# A nanobody against a YolD-like protein

A glutamate on a helix of our target, a YolD-like protein from Bacillaceae, sat between a lysine and an arginine of the starting nanobody, pairing with each.

Target sequence: MVNDRGSIKWTSLMLPEHVELLRGIHESNKKVTKPILDEQEIEHINQQLIHADEQGSTIEVSVYEDGIIQKYSGSVQINKMEKTIKLNRHTFSFENILSVE

Starting nanobody, numbered sequentially along the chain: QVQLVESGGGLVQAGGSLRLSCAASRRLSSFFVVAWFRQAPGKEREFVAKIFWGYGSTTYGDSVKGRFTISRDKGKNTVYLQMDSLKPEDTAVYYCAARDLLDLLFYNDEYAYWGQGTQVTVSS

Backbone model:
């Protein structure tokens, strides 16, 4: 209904520096400061989560928990009211999800 | 759960400037987007500008790019729209709107919170 995007690049799903950071952390499993996502990255994550929930797809999420980024896989259930996802037996807040693959 | 109050509208001559304010009723999280829209009589609502509360990154509509500047003051929970080089075609009611990017009940350009609007009239 309303257009609030102006000249936004839709193909820039994650900033390159964020991708590099996540890849490095996955490999080393070091404690880090929580990555800050921009608007487009958050919107893309939201679309991926909604899509996976609707299709019953298995996905992999990168999640920030107390200084550590870890990956979890499973089928996702979204709780829009609590702003959480359930992935198998784990529950994560939307705000801590860094990427979906 | 968020109330938005616009102020700063008025009558100004073409070429002049105005600064609109949008005060939020509470502290916004870094996941909010705040935007200005405008609507002239008989026309569809038009996107003017938006600011992402977290990074402070901004986006402008083509008709106002280079003339308008959106900004925020986190300490005052307020968003500003500095409007310079005003033209008669900028005459409209200006609305402040906000959305929480984590609120998946409202996604993909849907704004859940709206102010009542402030009139801007640019005389030729």
């Amino acid at each position: 209904m309303v257009n609030d995007r102006g000249s936004i690049k839709w193909t820039s799903l994650m900033l390159p520096e964020h991708v590099e950071l996540l890849r490095g952390i996955h490999e080393s499993n070091k404690k880090v400061t929580k990555p800050i996502l921009d608007e487009q990255e958050i919107e893309h994550i939201n679309q991926q989560l909604i899509h996976a929930d609707e299709q019953g797809s298995t996905i992999e999420v990168s999640v920030y928990e107390d200084g550590i980024i870890q990956k979890y896989s499973g089928s996702v259930q979204i709780n829009k009211m609590e702003k959480t996802i359930k992935l198998n037996r784990h529950t994560f807040s939307f705000e801590n999800i860094l990427s979906v693959e | 759960q968020v109330q938005l109050v616009e102020s700063g509208g008025g009558l100004v001559q073409a070429g002049g400037s105005l600064r609109l304010s949008c005060a939020a009723s509470r502290r916004l999280s870094s996941f909010f987007v705040v935007a200005w829209f405008r609507q002239a009589p008989g026309k569809e609502r038009e996107f003017v500008a938006k600011i992402f509360w977290g990074y402070g990154s901004t986006t402008y509509g083509d008709s106002v790019k280079g003339r308008f500047t959106i900004s925020r003051d986190k300490g005052k929970n307020t968003v500003y729209l500095q409007m310079d080089s005003l033209k008669p075609e900028d005459t409209a009611v200006y609305y402040c709107a906000a959305r929480d990017l984590l609120d998946l009940l409202f996604y993909n350009d849907e704004y859940a919170y709206w102010g009542q609007g402030t009139q801007v009239t640019v005389s030729s």

Every structure and effect here came from computational prediction, with no experiment to confirm it.

That glutamate was Glu39, and its binder partners were Lys50 and Arg99. Nearby, the CDR3 leucines covered a largely hydrophobic stretch including target Ile42, Ile50 and Phe94. Each mutant was compared with the template, the best design up to that point.

## 1. p.Phe52Trp

One would expect p.Phe52Trp to bind more weakly than the template. In CDR2, tryptophan met the same target residues as phenylalanine: Asp38, Glu39 and Ile42. But binder Val33 lost Glu39 and Leu101 lost Glu43, while binder Asp109 approached the like-charged Glu39. The larger ring may have disturbed its neighbours.

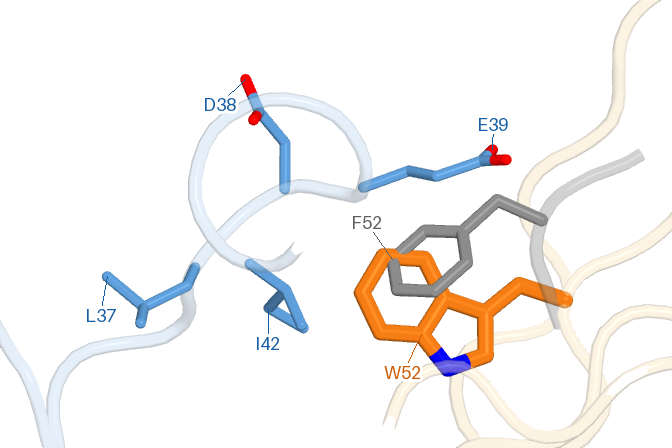
Here is p.Phe52Trp beside target Asp38, Glu39 and Ile42, with the old side chain gray, the new one orange and the target's residues blue. In every panel, a dashed line is a polar contact in that particular model; the discussion ignores those that don't recur across predictions.

## 2. p.Arg99His/p.Leu104Pro/p.Asp109Gly

Together, these CDR3 replacements greatly weakened the predicted interaction. Arg99 had formed salt bridges with target Glu39 and Glu43, and Leu104 had nestled among Asn46, Ile50, Ile78, Lys80 and Phe94. Losing these could have outweighed removing Asp109's charge near Glu43, but the mutant could not be placed reliably.

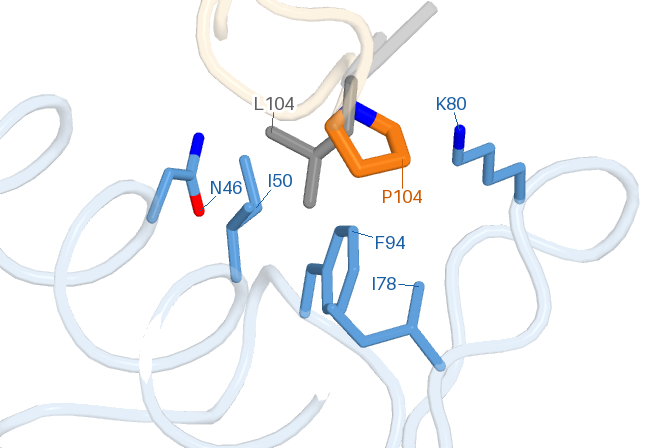
Replacement p.Leu104Pro is shown with target Asn46, Ile50, Ile78, Lys80 and Phe94.

## 3. p.Phe52Ser/p.Asp100His/p.Leu104Ala

When this combination was modelled, the complex was strongly destabilized and its geometry became uncertain. The replacements shrank the hydrophobic side chains at 52 and 104 and removed the acid that had paired with target Lys83. Any of these might have mattered.

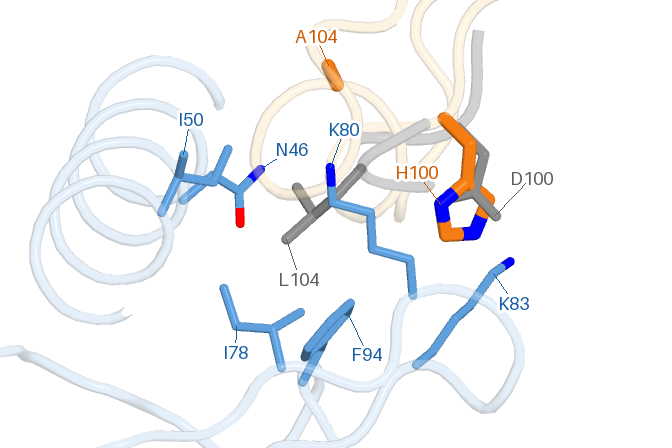
Replacements p.Leu104Ala and p.Asp100His are laid onto the template's pose, near target Ile50, Lys83 and Phe94.

## 4. p.Leu102Asn

Between the template and p.Leu102Asn, the better predicted binder was the template. Leucine had rested against target Phe94 and Glu95, whereas asparagine kept only Phe94, and binder Tyr107 came off Ile50. A polar amide probably covered the aromatic surface less well.

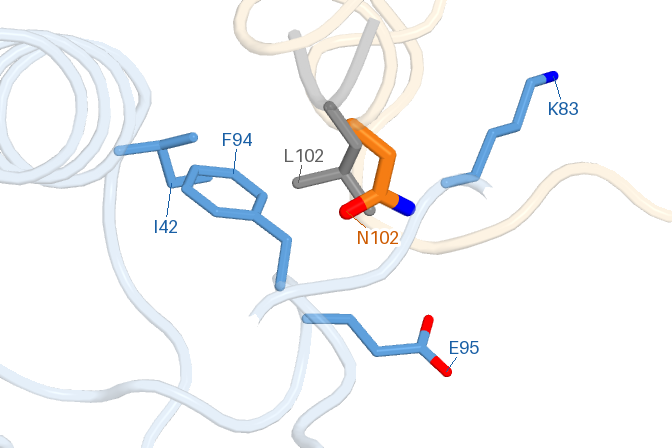
Replacement p.Leu102Asn is shown with target Phe94 and Glu95.

## 5. p.Tyr55Arg

Basically, p.Tyr55Arg pushed predicted binding upward. In CDR2, tyrosine had simply leaned on target Ile36. Arginine lay along Ile36, Leu37 and Asp38 and hydrogen-bonded to the Ile36 backbone, while binder Ser57 gained a hydrogen bond to Asp38. A long, positive donor apparently suited this loop's exposed backbone and acidic side chain. This mutant became the template.

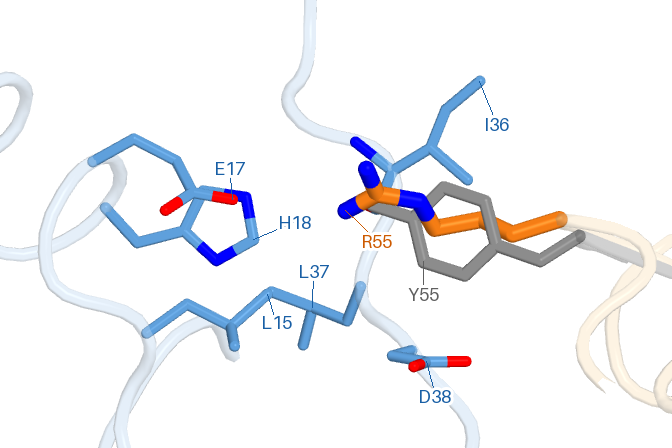
Replacement p.Tyr55Arg is shown with target Ile36, Leu37 and Asp38.

## 6. p.Phe52His

For p.Phe52His, the direction of predicted binding was downward. Histidine stayed against target Asp38 and Glu39 but no longer reached Ile42. Its greater polarity may have been a drawback at this partly hydrophobic spot.

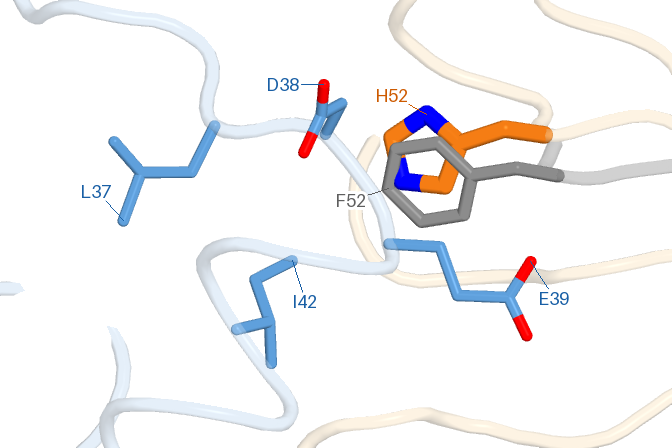
Replacement p.Phe52His is shown with target Asp38, Glu39 and Ile42.

## 7. p.Phe31Asp/p.Phe52Lys/p.Asp100Asn

We would expect this mutant to bind far more weakly, and it yielded no trustworthy arrangement. Charges replaced the phenylalanines around target Ile42, and Lys83's partner was neutralized. These were plausible costs, though we could not separate them.

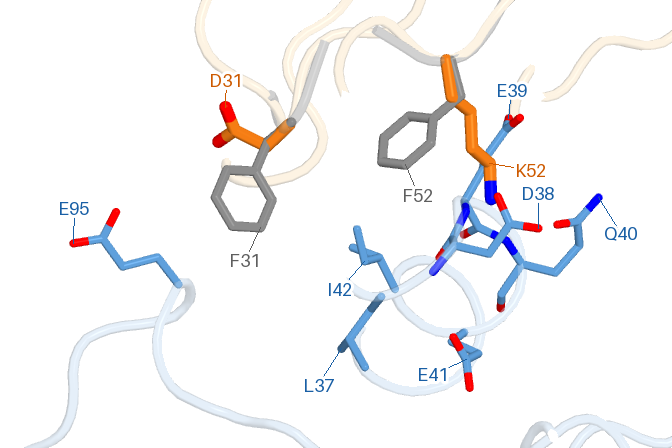
Replacements p.Phe52Lys and p.Phe31Asp are laid onto the template's pose, near target Glu39, Ile42 and Glu95.

## 8. p.Leu102Ser

The thing to know about p.Leu102Ser is that it weakened the modelled interaction. Where leucine had covered target Phe94 and Glu95, serine only grazed them and Lys83. Binder Ser57 also lost its hydrogen bond. As with asparagine, too little nonpolar surface was the likely problem.

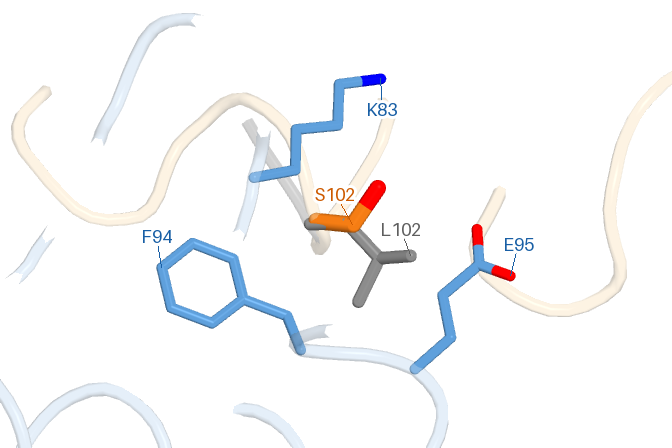
Replacement p.Leu102Ser is shown with target Lys83, Phe94 and Glu95.

## 9. p.Phe31Asn

Modelling p.Phe31Asn gave a less stable complex. The CDR1 phenylalanine had spanned target Ile42 and Glu95, while asparagine merely brushed Ile42. The ring's size and hydrophobicity seemed useful here.

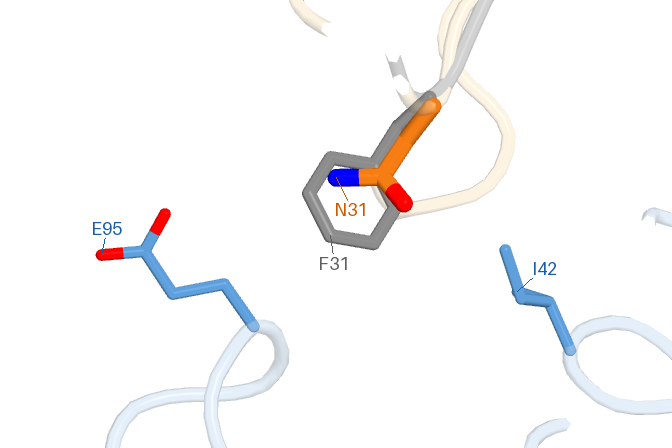
Replacement p.Phe31Asn is shown with target Ile42 and Glu95.

## 10. p.Ser30Asp/p.Phe52Leu/p.Asp109Thr

Of this mutant and the template, the mutant was the better predicted binder. Asp30 just reached target Ile36, where serine had made no lasting contact. Leu52 kept Asp38 and Glu39 but gave up Ile42, as histidine had, so that contact was not indispensable. Thr109 removed a negative charge near target Glu43. Relief of repulsion might explain the gain, but no replacement was tested alone. All three entered the template.

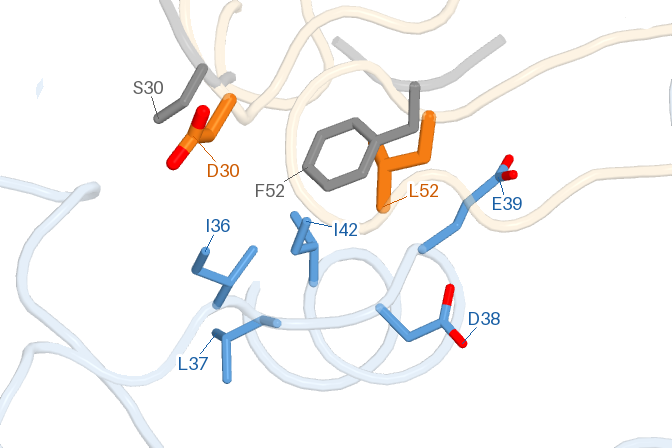
Replacements p.Phe52Leu and p.Ser30Asp are shown with target Ile36, Asp38, Glu39 and Ile42.

## 11. p.Phe31Tyr/p.Leu52Phe/p.Ser57Asp

This combination drove predicted binding sharply down. Tyr31 held target Ile42 but lost Glu95, and the restored Phe52 met only Asp38. Asp57 traded serine's hydrogen bond for a glancing contact with Asp38. Setting acid against acid may have contributed.

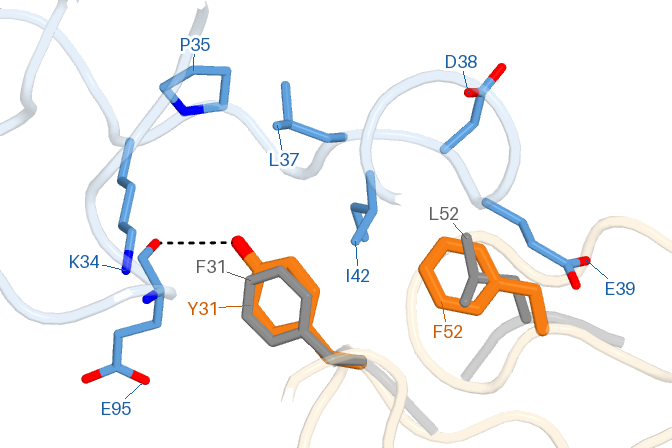
Replacements p.Leu52Phe and p.Phe31Tyr are shown with target Asp38, Glu39, Ile42 and Glu95.

## 12. p.Leu102Trp

With p.Leu102Trp, the forecast was a steep fall in binding. Tryptophan kept target Phe94, left Glu95 and spread onto Ile42, Ile45 and Asn46. Meanwhile, binder Leu104 lost Asn46 and Phe94, and Leu105 moved off Lys80. The bulky ring seemed to displace the rest of the loop, at a cost that a new salt bridge from binder Asp103 to Lys83 did not repay.

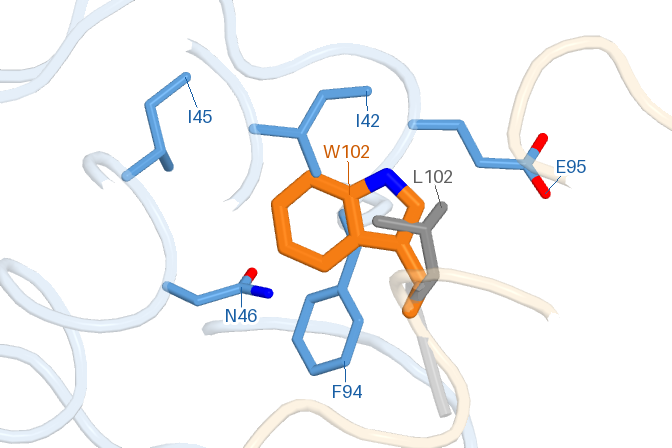
Replacement p.Leu102Trp is shown with target Ile42, Ile45, Asn46 and Phe94.

## 13. p.Leu105Arg

One would expect p.Leu105Arg to bind more tightly than the template. Leucine had touched target Lys80, and arginine kept that contact while extending to Met81. Its longer chain probably helped, since charge alone would not favor a lysine neighbour. The replacement was carried forward.

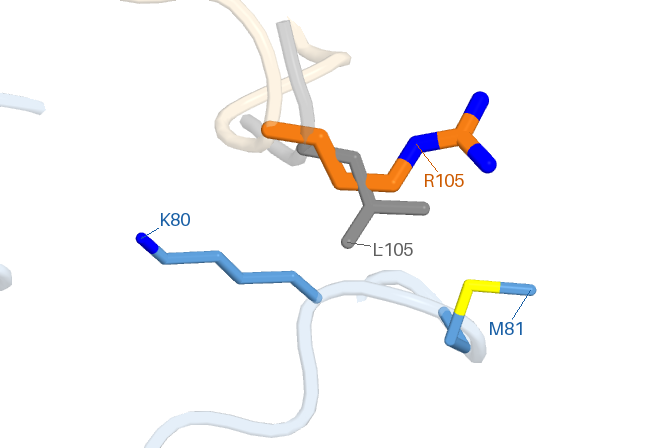
Replacement p.Leu105Arg is shown with target Lys80 and Met81.

## 14. p.Leu52Glu

The effect of p.Leu52Glu was to weaken the predicted interaction. Glutamate kept leucine's contacts and added a hydrogen bond to the backbone of target Glu39. It also brought a negative charge close to that residue, and binder Ser57 lost its bond to Asp38. Repulsion likely outweighed the gain.

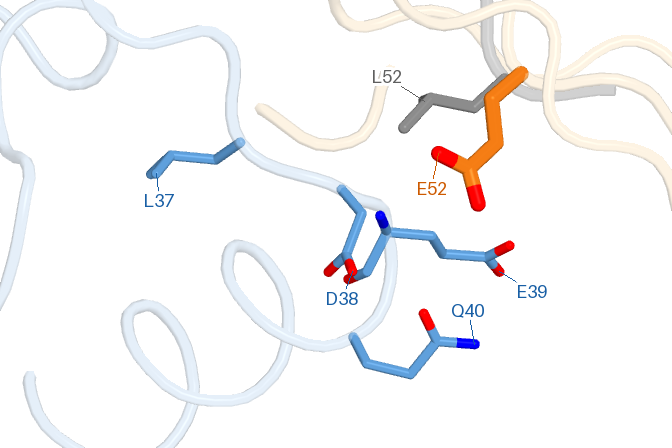
Replacement p.Leu52Glu is shown with target Asp38 and Glu39.

## 15. p.Phe31Arg/p.Arg99Val/p.Arg105Leu

When these replacements were modelled, the complex was greatly destabilized and the nanobody shifted. Arg31 still met target Ile42 and Glu95, but Val99 offered nothing to Glu39 or Glu43. Leu105 lay on Asn46 and Gln47 instead of Lys80 and Met81, and binder Leu101 lost its backbone hydrogen bond to Asn46. The missing salt bridges were a reasonable suspect, though not an isolated one.

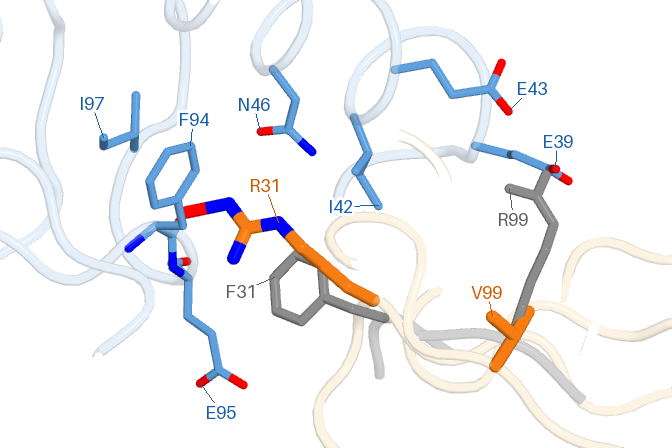
Replacements p.Phe31Arg and p.Arg99Val are shown with target Glu39, Ile42, Glu43 and Glu95.

## 16. p.Ser57Lys

Comparing p.Ser57Lys with the template, the prediction favored the template. Lysine exchanged serine's hydrogen bond with target Asp38 for a salt bridge. That looked attractive, and the contacts did not explain the decline.

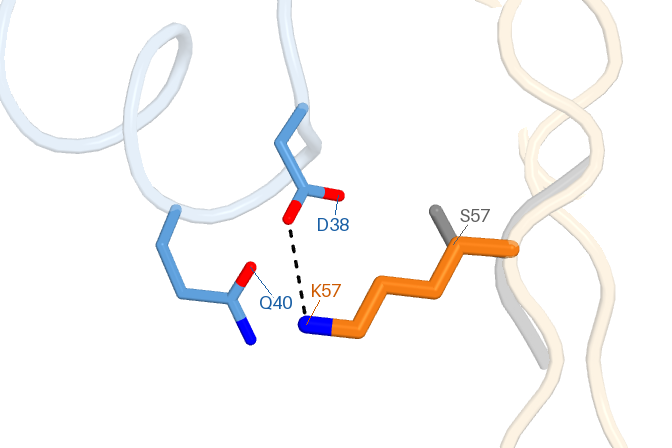
Replacement p.Ser57Lys is shown with target Asp38 and Gln40.

## 17. p.Ser57Asp/p.Leu101His/p.Tyr107Trp

This set sent predicted binding far downward, leaving no dependable model of the complex. Ser57 had bonded to target Asp38, Leu101 had rested on Glu39 and Ile42, and Tyr107 on Ile50. Like charge, added polarity and extra bulk, respectively, could each have interfered.

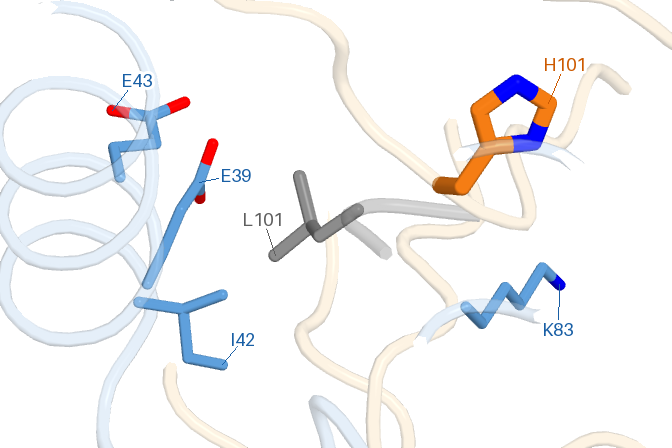
Replacement p.Leu101His is laid onto the template's pose, near target Glu39, Ile42 and Glu43.

## What this target wanted

The best design was mutant 13, carrying p.Ser30Asp/p.Phe52Leu/p.Tyr55Arg/p.Leu105Arg/p.Asp109Thr. It was predicted to bind far better than the start.

Final sequence: QVQLVESGGGLVQAGGSLRLSCAASRRLSDFFVVAWFRQAPGKEREFVAKILWGRGSTTYGDSVKGRFTISRDKGKNTVYLQMDSLKPEDTAVYYCAARDLLDLRFYNTEYAYWGQGTQVTVSS

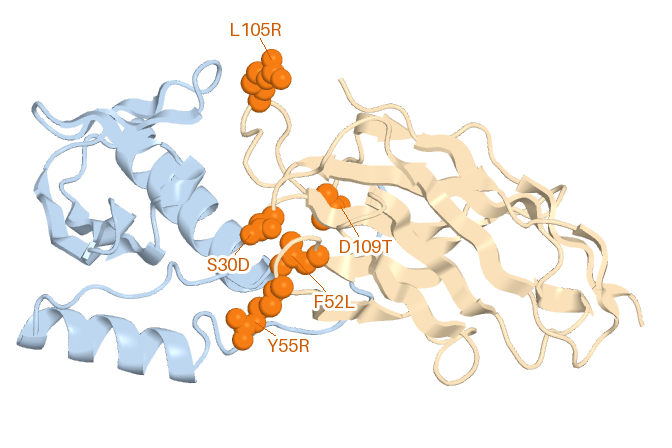
The whole final complex is shown with the target pale blue, the binder pale orange and side chains differing from the start as orange spheres.

In its confidently modelled interface, Arg55 also paired with target Glu17. Binder Phe37, Phe47, Lys50, Thr109 and Tyr111 engaged the target's N-terminus at Val2 or Asp4.

The predictions favored a hydrophobic core of binder Phe31, Leu101, Leu102 and Leu104 over target Ile42, Ile50 and Phe94. Position 102 was especially particular, with leucine beating smaller polar residues and the larger tryptophan. Around the core, the best models kept Lys50 and Arg99 facing target Glu39, and Asp100 facing Lys83, although those binder residues were never changed alone.

At the edges, the predictions favored long arginines at 55 and 105, a small hydrogen-bonding serine at 57, and a moderately sized nonpolar side chain at 52. They argued against acids close to target Asp38, Glu39 and perhaps Glu43, against small polar residues at 31 and 102, and against tryptophan at 52 or 102, where extra bulk appeared to cost neighbouring residues their contacts.